Scientist: How does a small protein grip a patch rich in arginines and flexible loops, with little exposed hydrophobic surface? The target is bacterial dihydroneopterin aldolase.

Target sequence: MDRIFIDELRVEAWVGIYPRERGARQTIELNLEFGVPDAAAQHDDIADTIDYAEVIARIRKELGERHFNLLETLGEFVVAMLTEDFGAPWVKISIAKTGVARGVKRVGVAIERGKLA

Starting minibinder: GILRRLSEEEFDRLVEEALARGLKGEREYIPEFPTDDPVFSIPVDPDEPNIRYVFADGYFYLVELPPR

Here is the predicted structure of the unmutated complex.
């Protein structure tokens, strides 16, 4: 199964419960990897693949409009978007806050769902 | 420059009070904090836009910015 990857996608999002997190969006870093049907390469047909430009645009729109208390919940929302709306049979993502802990560049969660065939 | 460090508890209380007064948090690059991403900043008072509460790299600060 071919896979699309999107590395170091930076999105401004409302996430967390602290006053500093409710007072402004914060930069989160997403790393995405998801499967696509092999038929796209065989038939050269856009209808048989996942449009990564639409994925990026949809993530920015949805995360800019919503508030999440936890990174895990934000992550499950993105996973559901990729699996349910874009039809990805397998998804692996990581989602991280940056600059929030002394001596720590990033802290986050990783989620893998589905079957890599 | 950095005026002083704040505790997390003190910072969150002061930010809550600023938000309750209608002040807006911002994401900005501040020269004292050479970070990859913008940091959280909020004015301490509407009449003192250059004195800010700043959260950067896991630490909490009171900062005075240059005049704008």
């Amino acid at each position: 199964m071919d896979r699309i990857f999107i590395d170091e996608l930076r999105v401004e999002a409302w996430v967390g419960i602290y006053p500093r997190e409710r007072g402004a969006r914060q930069t989160i870093e997403l790393n995405l990897e998801f499967g696509v049907p092999d038929a796209a390469a065989q038939h050269d047909d856009i209808a048989d693949t996942i449009d990564y430009a639409e994925v990026i645009a949809r993530i920015r729109k949805e995360l800019g409009e919503r508030h999440f208390n936890l990174l895990e919940t934000l992550g499950e929302f993105v996973v559901a978007m990729l699996t349910e709306d874009f039809g990805a049979p397998w998804v692996k993502i990581s989602i991280a806050k940056t600059g929030v802990a002394r001596g720590v560049k990033r802290v986050g969660v990783a989620i893998e769902r589905g079957k890599l065939a | 420059g950095i005026l002083r460090r704040l505790s997390e508890e003190e910072f969150d209380r002061l930010v809550e009070e600023a938000l309750a007064r209608g002040l807006k948090g911002e994401r900005e690059y501040i020269p004292e904090f050479p970070t990859d991403d913008p940091v959280f900043s909020i004015p301490v008072d509407p009449d003192e836009p250059n004195i800010r509460y700043v959260f950067a790299d896991g630490y909490f600060y009171l900062v005075e910015l240059p005049p704008r």

Colleague: It has charges, backbone groups and the carbon stems of side chains to work with. The structures here are computed, and every outcome comes from comparing predicted interfaces, with nothing measured.

Scientist: Take F11E with E26F. The binder's helical Phe11 rests against the target's Arg20, while Glu26, on a strand, grazes the target's Ala24.

Colleague: This variant ranks far worse than the start and has no reliable pose. Arg20 may need a ring beside it more than another charge, though either mutation could be responsible.

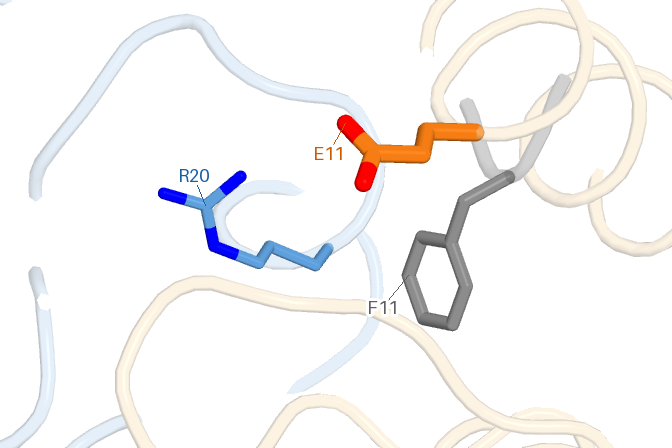
F11E beside the target's Arg20, with the old side chain gray, the new one orange and the target blue. In every panel, a dashed line is a polar contact in that particular model; the discussion ignores those that don't recur across predictions.

Scientist: What about E16F and G25N? Helical Glu16 touches the target's Pro19 and forms a salt bridge with its Arg22. Loop residue Gly25 hydrogen-bonds to the target's Gly23, backbone to backbone.

Colleague: Predicted affinity decreases sharply, and the binder's placement becomes uncertain. Phenylalanine cannot form that salt bridge, and the loop may need glycine's flexibility.

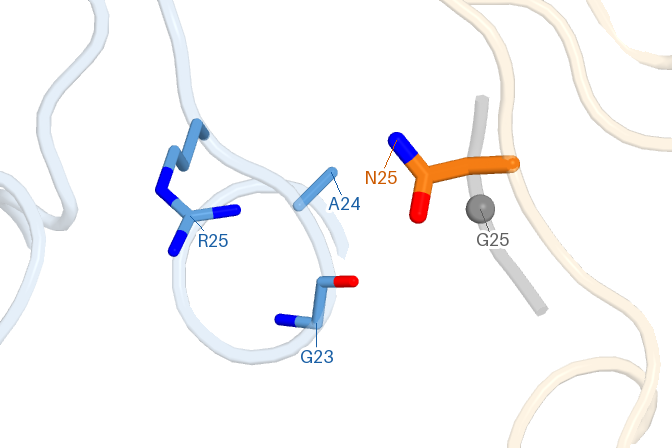
G25N with the target's Gly23, Ala24 and Arg25.

Scientist: And R27Y with A56Y, both on strands? Arg27 lies along the target's Ala24 to Gln26, hydrogen-bonding to its Arg25 backbone and Thr27. Ala56 skims the target's Gly99.

Colleague: The pair comes out behind in the prediction. Tyr27 keeps the packing but loses both hydrogen bonds, a plausible cause. Tyr56 still only skims Gly99.

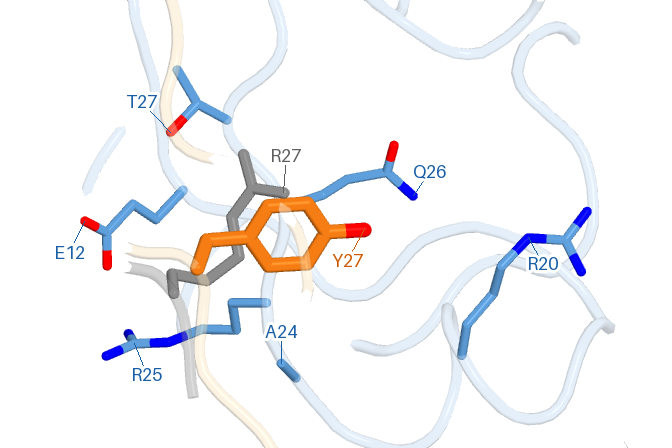
R27Y with the target's Glu12, Arg20 and Ala24 through Thr27.

Scientist: Consider D57S and F60I. Loop residue Asp57 shares a backbone hydrogen bond with the target's Gly99, and Phe60, on a strand, leans on the target's Arg20.

Colleague: The ranking is essentially unchanged. Ser57 keeps that bond and adds one to the target's Arg102 backbone. Ile60 loses contact, and the binder's Glu8 and Asp12 lose their salt bridges to Arg20. Gains may offset losses.

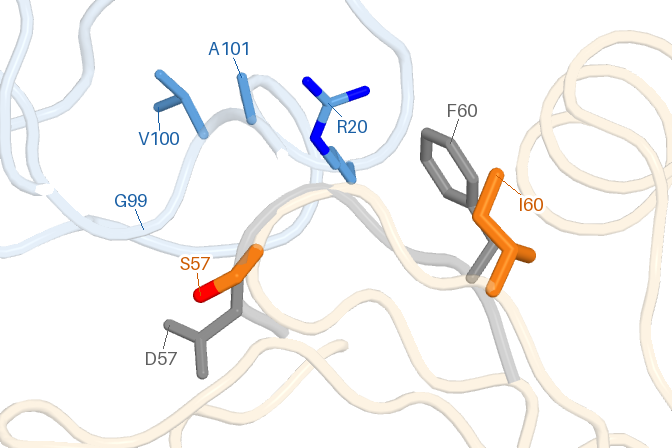
D57S and F60I with the target's Arg20 and Gly99 through Ala101.

Scientist: How about R27K and G58F? Arg27 has its hydrogen bonds, and loop residue Gly58 bonds to the target's Gly99 backbone.

Colleague: Together they are expected to hurt. Phe58 contacts the target's Gly99, Ala101 and Arg102, but Lys27 hardly reaches the target, and the binder's Asp37 loses its partners. The added packing apparently cannot replace those polar links.

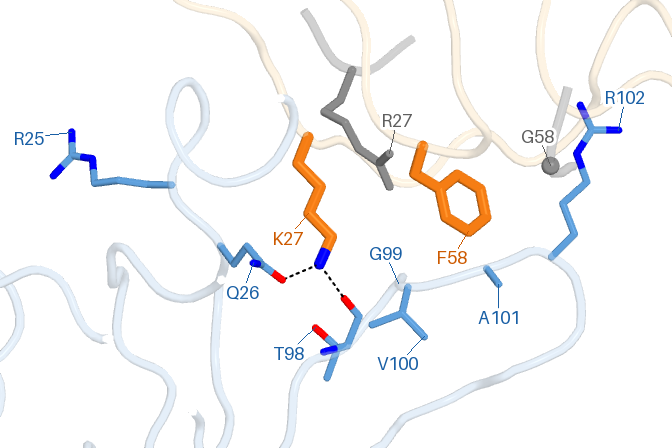
R27K and G58F, the old binder laid onto the new pose, with the target's Arg25, Gln26 and Thr98 through Arg102.

Scientist: Suppose R27W comes with D37N. Besides Arg27's bonds, that involves loop residue Asp37, which pairs with the target's Arg10, touches its Thr27 and hydrogen-bonds to its Thr98.

Colleague: That ranks far worse, with no trustworthy pose. Removing both charged groups probably disrupts the polar network on this side.

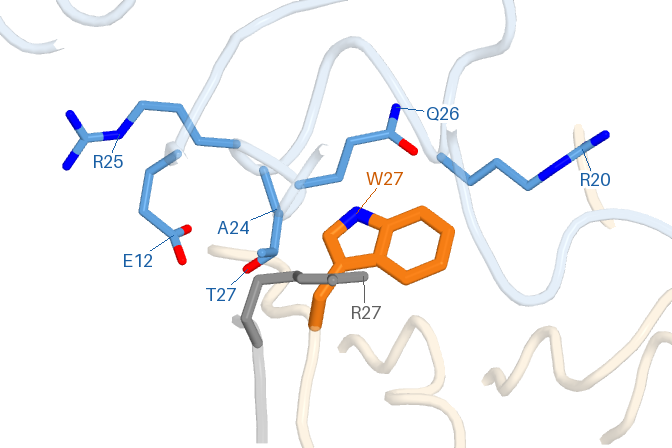
R27W with the target's Glu12, Arg20 and Ala24 through Thr27.

Scientist: What do E16R and Y59K do? Glu16 pairs with the target's Arg22, and Tyr59, on a strand, lies against and hydrogen-bonds to the target's Arg102.

Colleague: They are predicted to weaken binding greatly. Arg16 retains only the Pro19 contact, and Lys59 brings positive charge close to Arg102. A lost salt bridge plus repulsion is the likely explanation.

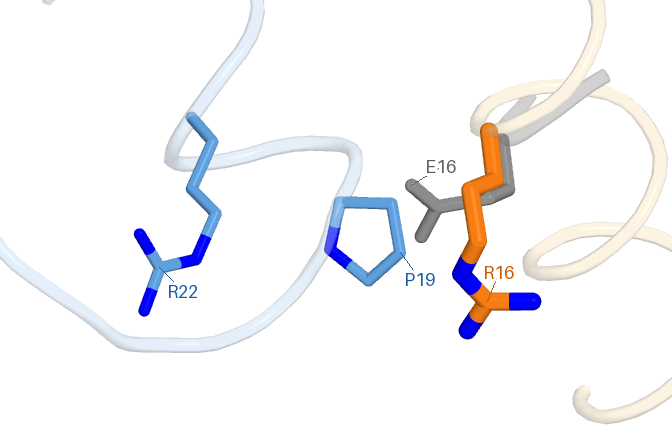
E16R with the target's Pro19 and Arg22.

Scientist: Take R5E and A56V, both on strands. Arg5 has no lasting contact with the target, and Ala56 just brushes its Gly99.

Colleague: Predicted affinity increases, making this the best design so far, and both mutations carry forward. Glu5 forms a salt bridge with the target's Arg102, while Val56 still just brushes Gly99. The charge reversal seems the likelier contributor.

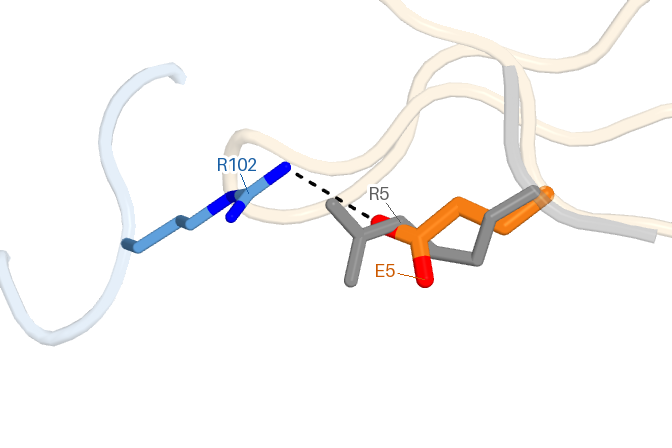
R5E with the target's Arg102.

Scientist: On that background, what about F11G and L19F? In the helix, Phe11 meets the target's Arg20, and Leu19 its Pro19 and Gly23.

Colleague: The variant falls far behind in the prediction. Phe19 keeps leucine's partners, but Gly11 has none, and the binder's Gly25 loses its backbone bond. Glycine probably leaves a gap and may loosen the helix.

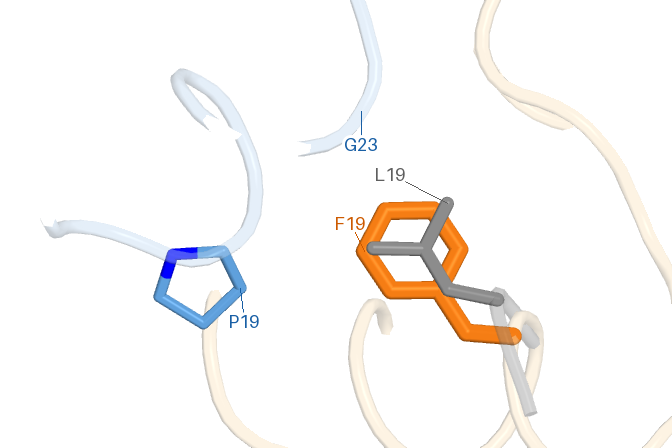
L19F with the target's Pro19 and Gly23.

Scientist: And F11Y with F55E? Both phenylalanines press on the target's Arg20, and Phe55, on a strand, also meets its Val100.

Colleague: They are expected to hurt badly, and no dependable pose emerges. Glutamate suits Val100 poorly, although tyrosine's added hydroxyl could also be hard to accommodate.

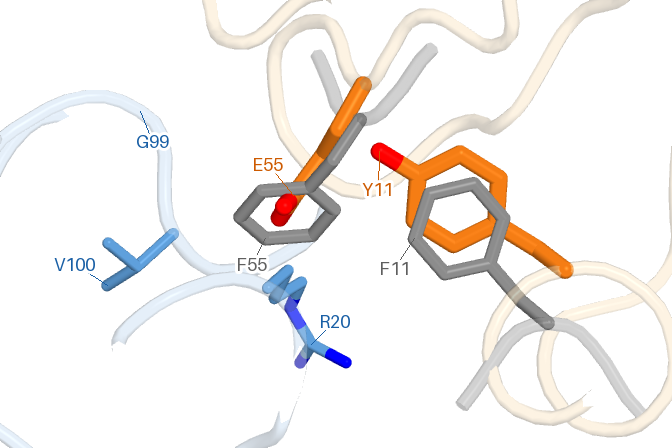
F55E and F11Y with the target's Arg20, Gly99 and Val100.

Scientist: How do G25K and Y59F fare? Gly25 bonds to the target's Gly23 backbone, and Tyr59 rests on its Arg102.

Colleague: They rank far worse, leaving the complex poorly defined. Tyr59 loses only a hydroxyl, so I suspect the glycine replacement more, but the two aren't separated.

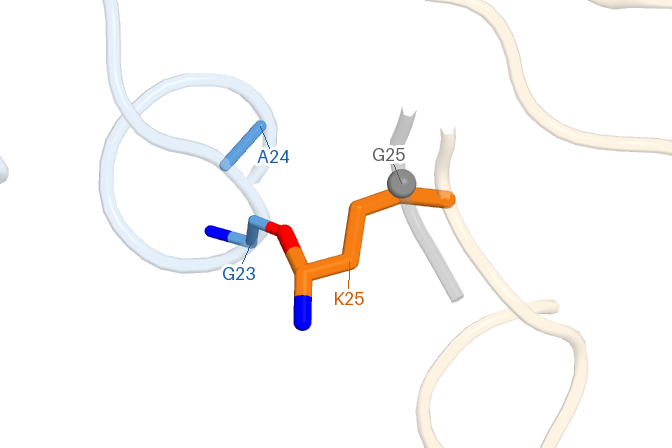
G25K with the target's Gly23 and Ala24.

Scientist: Consider V56A and D57N. Val56 grazes the target's Gly99, and Asp57 bonds to its backbone.

Colleague: The prediction barely moves, so the best design so far stays. Both contacts persist, suggesting that neither side chain matters much and supporting Glu5 as the source of the earlier gain.

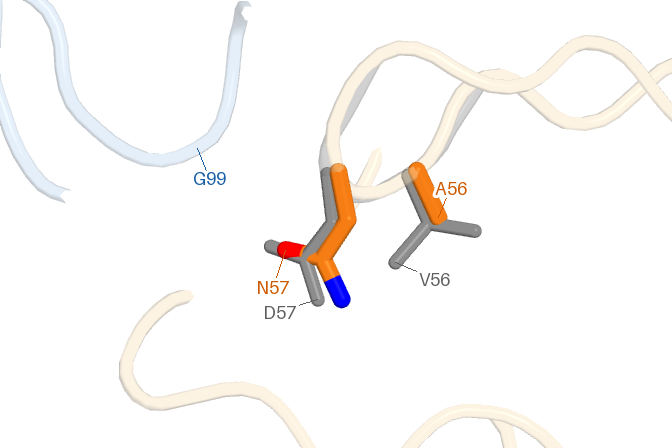
D57N and V56A with the target's Gly99.

Scientist: What of D57V with Y59Q? Asp57 has that backbone bond, and Tyr59 covers the target's Arg102.

Colleague: Predicted affinity decreases steeply. Val57 shifts to the target's Ala101 and Arg102, Gln59 scarcely reaches Arg102, and the binder's Glu5 loses its salt bridge. The ring may help position that arginine, or valine may distort the turn.

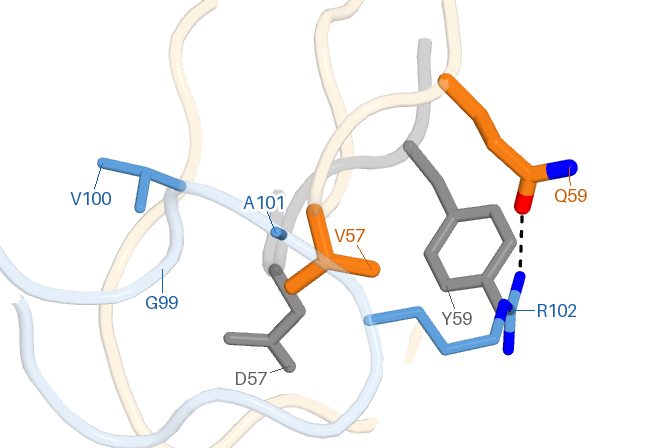
D57V and Y59Q with the target's Gly99 through Arg102.

Scientist: Take G25V and R27W. Gly25 bonds to the target's Gly23, and Arg27 now has a salt bridge to the target's Glu12 alongside its other contacts.

Colleague: This is predicted to weaken binding severely, with no credible pose. Branched valine may strain the loop, and tryptophan cannot pair with Glu12 as arginine does.

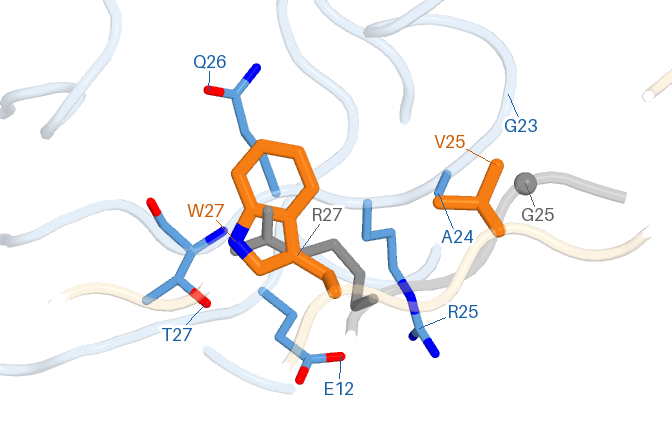
R27W and G25V with the target's Glu12 and Gly23 through Thr27.

Scientist: And D37Y with F55W? Asp37 engages the target's Arg10, Thr27 and Thr98, while Phe55 sits against its Arg20 and Val100.

Colleague: This comes out ahead in the prediction, and both mutations join the best design so far. Tyr37 lies on the target's Thr98 and Gly99, hydrogen-bonding to the Gly99 backbone. Trp55 keeps its partners and adds the target's Glu21. The salt bridges at binder positions 27 and 37 disappear, but the binder's Asp36 gains a backbone bond to Arg10. Broader aromatic coverage may outweigh the losses, though neither ring can claim sole credit.

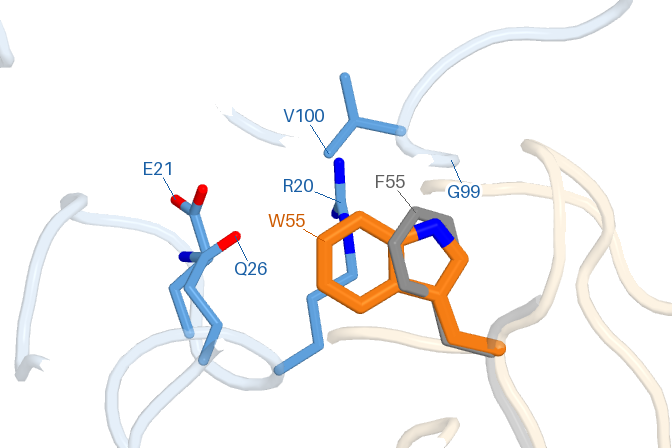
F55W with the target's Arg20, Glu21, Gln26, Gly99 and Val100.

Scientist: What about Y37E and D57G? Tyr37 covers the target's Thr98 and Gly99, and Asp57 bonds to the Gly99 backbone.

Colleague: The variant ranks worse. Glu37 restores the salt bridge to the target's Arg10, and Gly57 keeps its bond, but the binder's Asp36 and Gly58 lose theirs. The ring may be worth more than the charge, or glycine may make the turn too floppy.

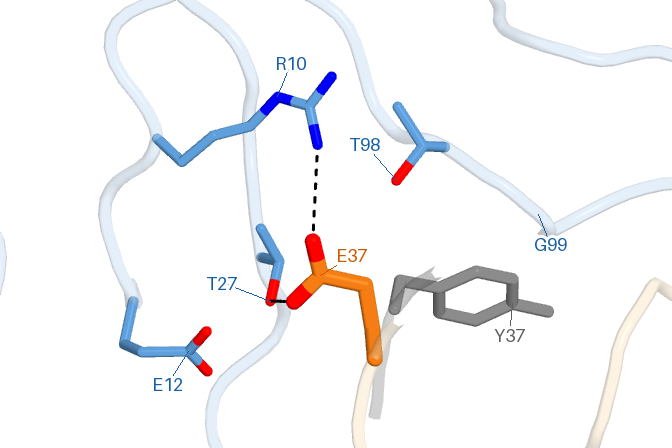
Y37E with the target's Arg10, Glu12, Thr27, Thr98 and Gly99.

Scientist: Consider E16V and Y59R. Glu16 meets the target's Pro19 and Arg22, and Tyr59 its Arg102.

Colleague: They are expected to hurt greatly. Val16 keeps only Pro19, Arg59 sets like charges together at Arg102, and the binder's Glu5 loses its salt bridge. Poorer charge matching probably explains it.

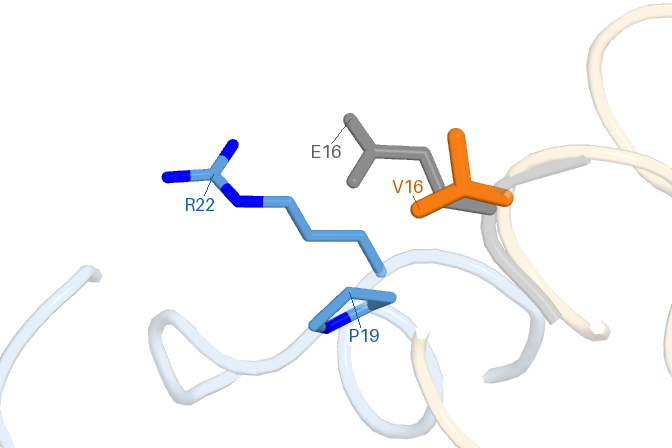
E16V with the target's Pro19 and Arg22.

Scientist: Which design leads overall?

Colleague: The one carrying R5E, D37Y, F55W and A56V. It ranks far better than the start and has a confidently predicted interface.

Final sequence: GILRELSEEEFDRLVEEALARGLKGEREYIPEFPTDYPVFSIPVDPDEPNIRYVWVDGYFYLVELPPR

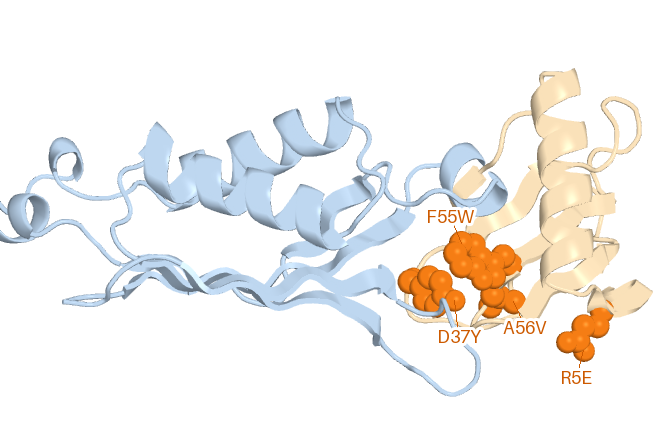
The final complex, target pale blue and binder pale orange, with side chains that differ from the start as orange spheres.

Scientist: So what does this target want from a binder?

Colleague: The predictions favor meeting its arginines with both acids and aromatic rings. The target's Arg20 takes the binder's Glu8 and Asp12, along with Phe11, Phe40, Trp55 and Phe60. Its Arg102 takes Glu5 and Tyr59, and its Arg22 takes Glu16. Binder Val15 and Leu19 supply nonpolar contact at the target's Pro19 and Gly23, and Tyr37 covers its Thr98 and Gly99.

They also favor preserving backbone hydrogen bonds through the binder's Gly25, Arg27 and the turn at 57 and 58, while position 56 looks tolerant. Since the mutations come in pairs, individual roles remain inferences. The predictions argue against positive charge near the target's arginines, removing the rings at binder positions 11, 55 and 59, and replacing the binder's Gly25 or Arg27.